Side-chain substitutions in a nanobody directed at ADP-ribose pyrophosphatase

The target was ADP-ribose pyrophosphatase from Methylococcaceae: MQEIQMDNKGPSAPPIPAVGVGGLIFNDQGHVLLIARRNPPRAGEWHIPGGRLEPGETLAACCSREIWEETGIRAIPESIVAVADRQIDGFHYVIIDFMAALSENEDGAAPCPGSDALDAGWFDPEHLDELPLVEGLEEVIAAGKRLRNGKNKGLSLDSHHSWLYA

The starting binder was a 122-residue nanobody: QVQLVESGGGSAQPGGSLRLSCAVSGSISGIIAMGWFRQAPGKQRELVARIGSSGRRINYADSVKGRFTISRDNGWNTVYLQSNSLKPEDSAVYYCNVFGVDPEDFRVEDYWGQGTQVTVSS

The site centered on a target helix bearing Ser64, Arg65, Trp68 and Glu69, with Arg74, Ile76 and His161 nearby. Residues are numbered sequentially along each chain, without antibody numbering conventions. All structures and binding effects here were computed, and only experiments could confirm them. Each variant was compared with its parent, the best design up to that point.

The first variant combined R50K and F99N. Binder Arg50 had formed a salt bridge with target Glu106 and a hydrogen bond to the Gly72 backbone, while Phe99 lay against target Ser64, Arg74 and Ile76. When binding was evaluated, the pair was predicted to hurt it severely. No reliable pose emerged, so neither substitution could be singled out, and the parent was kept.

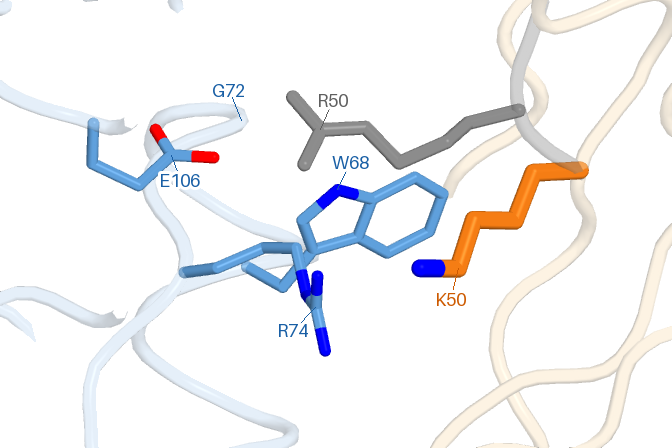
R50K is shown near target Gly72, Arg74 and Glu106, with the old side chain gray, the new one orange and target residues blue. Dashes in these pictures mark polar contacts in a single prediction; the text follows the consensus of the predictions, so the two can differ.

Next came P103A and F106G in CDR3. Pro103 had made no lasting contact, and Phe106 had rested on target His161. Together they appeared to improve predicted binding, and both were carried forward. Ala103 likewise made no lasting contact, and Gly106 only grazed target Thr58, Ala60 and His161. The contacts did not explain the gain, although a more flexible loop may have settled more easily.

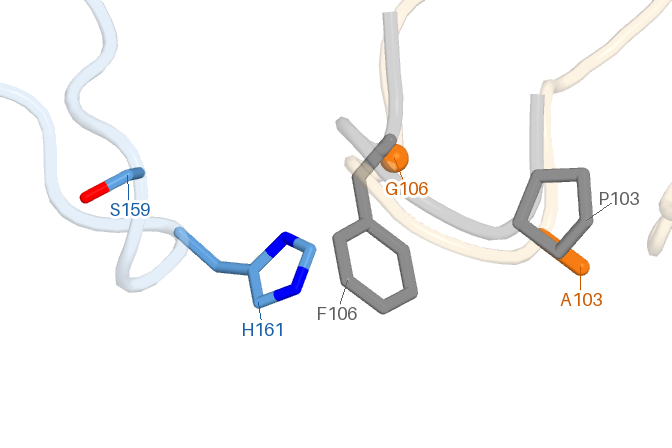
F106G and P103A are shown with target Ser159 and His161.

A33L and G106L enlarged two small residues: Ala33 in CDR1, which touched target Trp68, and the loosely engaged Gly106. Applied to the parent, they were binding-neutral in the prediction and were not retained. Leu33 reached target Arg74 as well as Trp68, and Leu106 met His161, but binder Ile32 lost its contact with Trp68. Gains and losses may have cancelled.

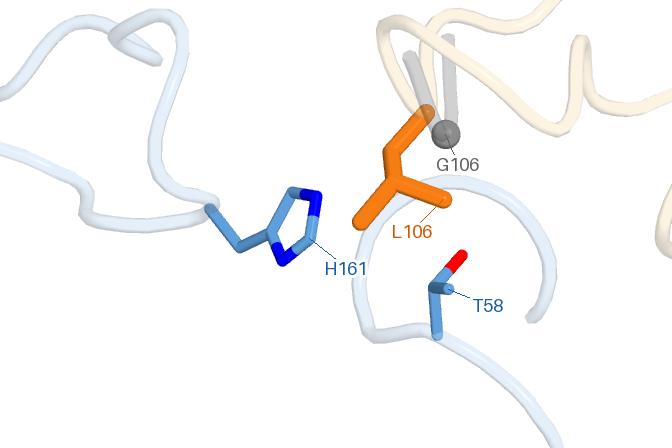
G106L is shown with target Thr58 and His161.

Another variant carried I51V, V108I and D110E. Ile51 had brushed target Trp68, Val108 had sat against target Ala60, Ser64 and Ile76, and Asp110 had formed a salt bridge with target Arg74. Evaluation predicted that the set greatly hurt binding, and it was discarded. The binder could not be placed with confidence. Each substitution preserved chemical character, which suggested that side-chain size mattered at one or more of these positions.

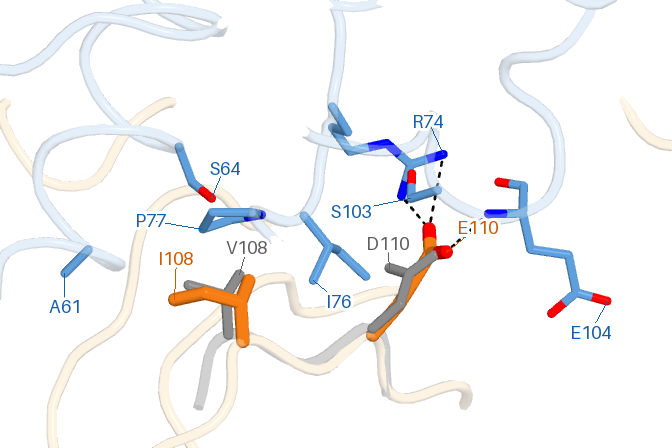
V108I and D110E are shown with target Ser64, Arg74, Ile76 and Ser103.

F99M and D110L replaced the ring lying across target Ser64, Arg74, Ala75 and Ile76 and the carboxylate paired with Arg74. They appeared to impair modelled binding severely and were rejected. Again there was no dependable pose. Leucine cannot form a salt bridge and methionine lacks a flat aromatic face, so either could have loosened the hold on Arg74.

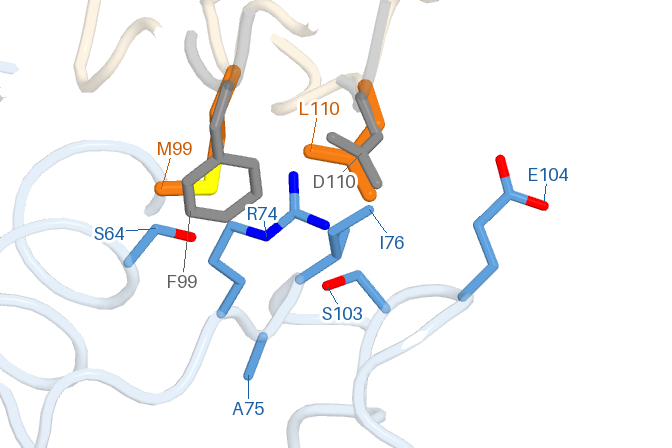
F99M and D110L are shown with target Ser64, Arg74, Ala75 and Ile76.

A33V, made alone, altered the alanine beside target Trp68. In the parent, it was predicted to favor binding, and it was adopted. Val33 touched both Trp68 and Arg74, and binder Val108 gained contact with target Pro77. A little more nonpolar bulk probably improved the fit. Leucine had reached the same residues without a net gain, but it was larger and had come with a second substitution.

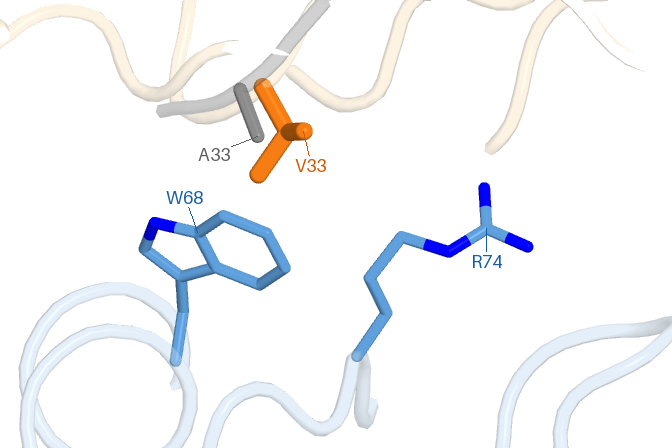
A33V is shown with target Trp68 and Arg74.

D105L removed a CDR3 charge that had skimmed target Leu157, Asp158 and His161. On evaluation, it neither helped nor hurt predicted binding, so Asp105 stayed. Leu105 was only lightly in touch with Leu157 and His161, as might be expected of a peripheral position.

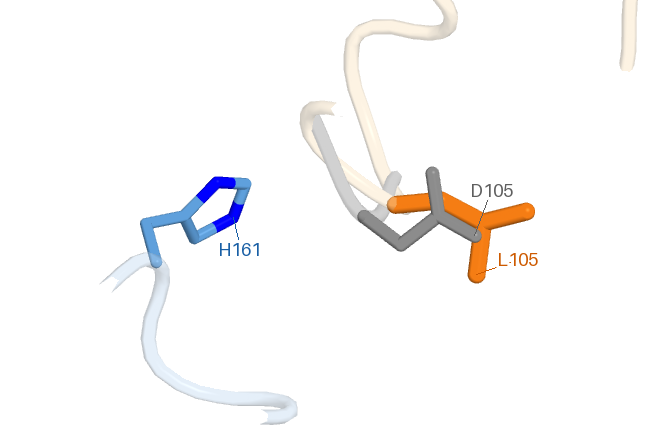
D105L is shown with target His161.

V33A, G55D and V101F were introduced together. Val33 had contacted target Trp68 and Arg74, Gly55 had no regular partner, and Val101 had touched target Ala61. The combination appeared to impair computed binding and was dropped. Asp55 hydrogen-bonded to Trp68 and Phe101 remained on Ala61, but Ala33 no longer reached Arg74, and binder Arg56 lost a salt bridge to target Glu69. Reversing A33V probably contributed, as may the placing of Asp55 against the similarly charged Glu69.

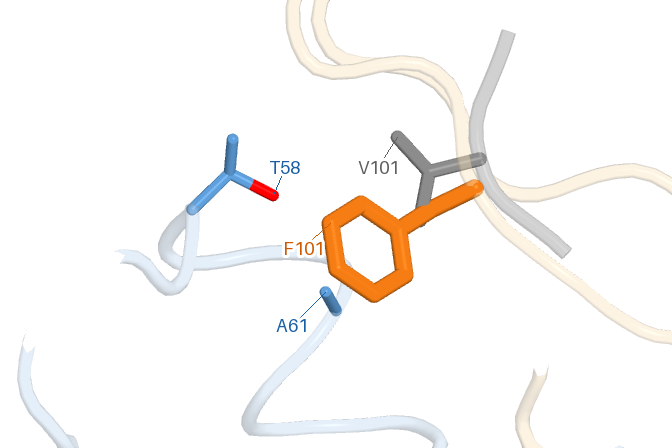
V101F is shown with target Thr58 and Ala61.

R57Q was then paired with V101M. Arg57 in CDR2 had hydrogen-bonded to the target backbone at Trp68, Glu69 and Cys112, while Val101 lay on target Ala61. Applied to the parent, the pair disfavored predicted binding and was not kept. Gln57 still bonded to Trp68 and Glu69 but missed Cys112, and Met101 moved to target Thr58. Binder Arg56 also parted from Glu69, and Val108 from target Ile76 and Pro77. The shorter reach of glutamine was one plausible cause.

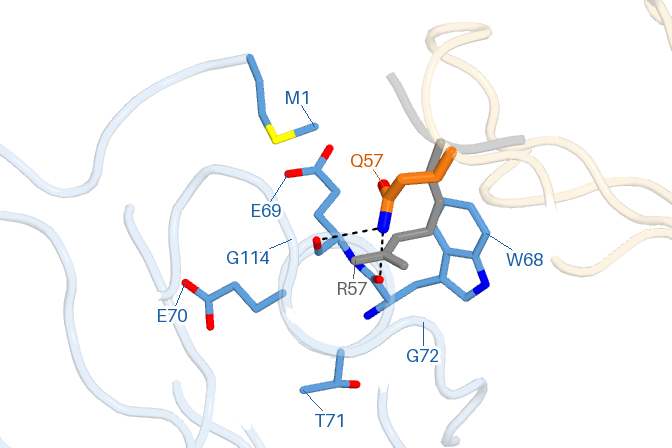
R57Q is shown with target Trp68, Glu69, Gly72 and Gly114.

The next variant contained R50A, R57W and N97W. Arg50 had engaged target Trp68, Gly72 and Glu106, Arg57 had held the target backbone, and Asn97 had hydrogen-bonded to target Arg74. Binding was evaluated and predicted to suffer greatly, so the parent stood. The nanobody took a different pose, with Trp57 on target Arg65 and Glu69, Trp97 on target Trp68, and Ala50 disengaged. The original arrangement probably could not survive the combination of added bulk and lost polar contacts.

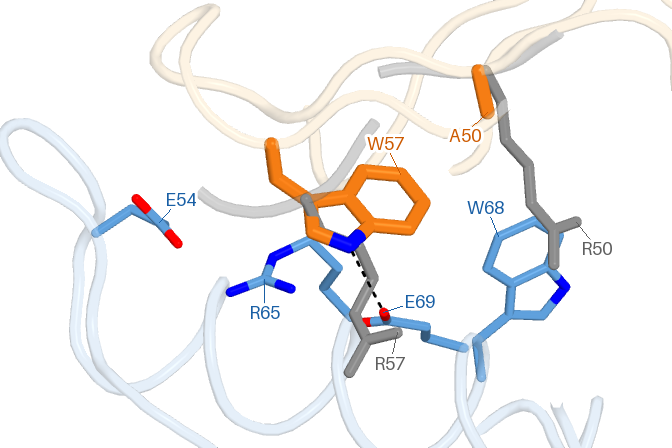
R57W and R50A are shown with target Glu54, Arg65, Trp68 and Glu69, with the old binder laid onto the new pose.

R56L, R57F and A103R altered the binder's salt bridge to target Glu69, its backbone-binding arginine and an alanine at the edge of target His161. They appeared to impair predicted binding sharply and were set aside. Leu56 had no stable partner, Phe57 merely leaned on Glu69, and Arg103 stayed marginal. The likely cost was the loss of polar CDR2 interactions, which hydrocarbon side chains cannot supply.

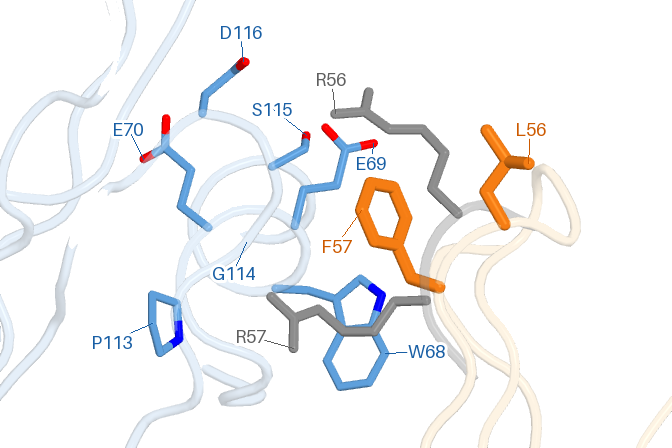
R57F and R56L are shown with target Trp68, Glu69, Pro113 and Gly114.

R50N, S54K and V108G followed. Arg50 had paired with target Glu106 but also lay near the positive Arg74. Ser54 had grazed target Glu69, and Val108 had nestled against target Ala60, Ser64, Ile76 and Pro77. Introduced into the parent, the three were predicted to favor binding, and all were carried forward. The pose shifted, leaving Asn50 on target Trp68 and Gly108 scarcely touching Ile76, while binder Lys54 and Arg56 both formed salt bridges with target Glu54. New charge pairing and less repulsion near Arg74 may have outweighed the lost contacts, though no substitution was tested alone.

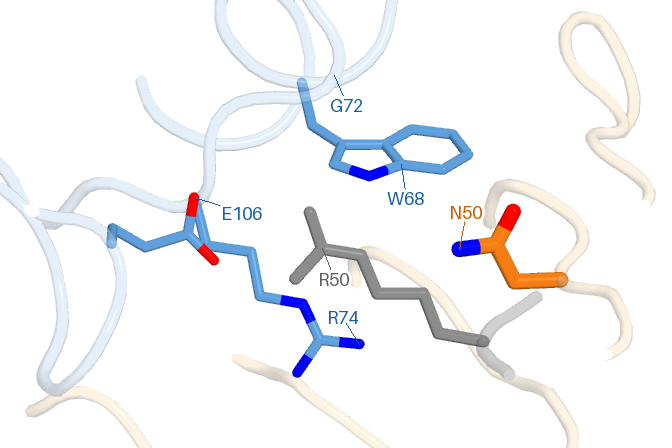
R50N is shown with target Trp68, Gly72, Arg74 and Glu106.

I32F changed a CDR1 residue seated against target Ala61, Ser64, Arg65 and Trp68. When evaluated, it hurt predicted binding, and Ile32 was retained. Phe32 kept those contacts except Ala61, and binder Asn97 lost its hydrogen bond to target Arg74. The ring may have fitted the helix surface less well than the branched side chain.

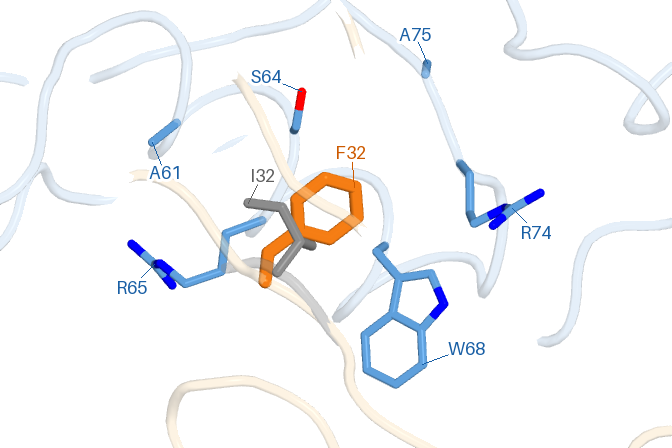
I32F is shown with target Ala61, Ser64, Arg65 and Trp68.

V33T exchanged a methyl group for a hydroxyl in the residue touching target Trp68. It appeared to impair modelled binding and was not adopted. Thr33 still touched Trp68, and binder Phe37 and Phe99 even gained contacts, although Arg56 packed less closely against target Glu69. Because threonine and valine have similar shapes, a polar group beside the indole ring was a plausible penalty.

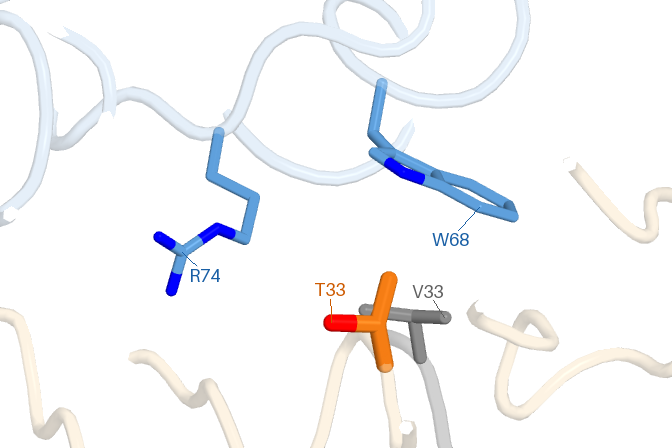
V33T is shown with target Trp68 and Arg74.

G52I and R56H replaced a glycine lightly touching target Trp68 and the arginine bridging target Glu54 and Glu69. Applied to the parent, they strongly disfavored predicted binding and were rejected. No trustworthy pose was obtained, so crowding by isoleucine and loss of the salt bridges both remained possible explanations.

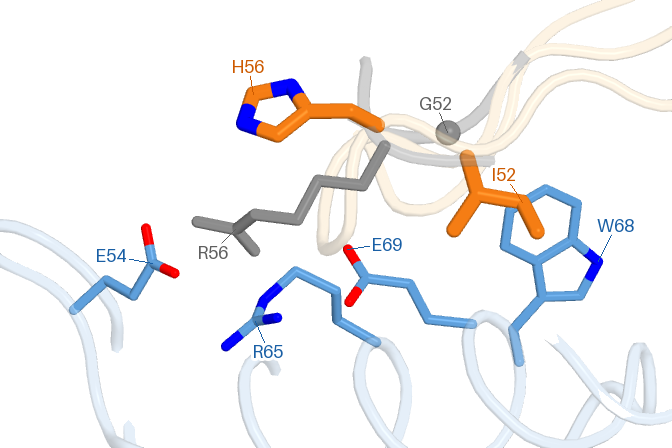
R56H and G52I are shown with target Glu54, Arg65, Trp68 and Glu69, with the variant laid onto the parent's pose.

The best design overall thus carried A33V, R50N, S54K, P103A, F106G and V108G. Its interface was modelled with confidence, and it was predicted to bind far better than the starting nanobody.

Its sequence was: QVQLVESGGGSAQPGGSLRLSCAVSGSISGIIVMGWFRQAPGKQRELVANIGSKGRRINYADSVKGRFTISRDNGWNTVYLQSNSLKPEDSAVYYCNVFGVDAEDGRGEDYWGQGTQVTVSS

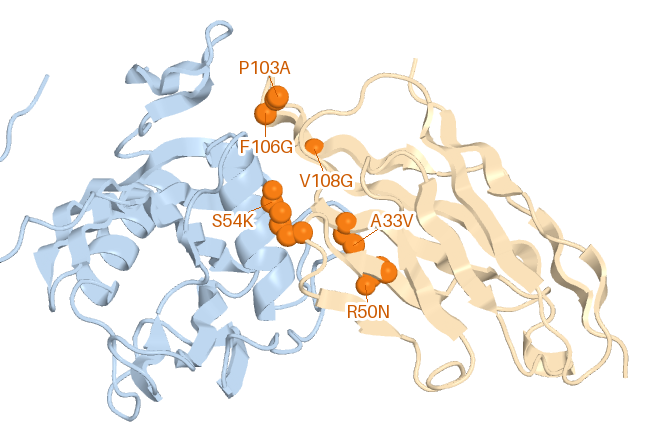
The final complex is shown with the target pale blue, the binder pale orange and side chains that differ from the start as orange spheres.

Against this target, the predictions favored medium-sized aliphatic side chains on the helix around Trp68, with isoleucine preferred to phenylalanine at binder position 32 and valine to alanine or threonine at 33. These preferences rested on single substitutions, whereas most others were inferred from combinations. Target Arg74 was best served by a binder amide at 97, an aromatic ring at 99 and a short carboxylate at 110. In CDR2, the favored design used long, positive side chains: Lys54 and Arg56 for the acidic patch of target Glu54 and Glu69, and Arg57 for the target backbone.

Smaller residues at binder positions 50, 103, 106 and 108 appeared in favorable combinations, and position 105 tolerated either aspartate or leucine. The predictions argued against making the arginines at 56 and 57 hydrophobic, placing a hydroxyl at 33, or disturbing positions 97, 99 and 110 around target Arg74.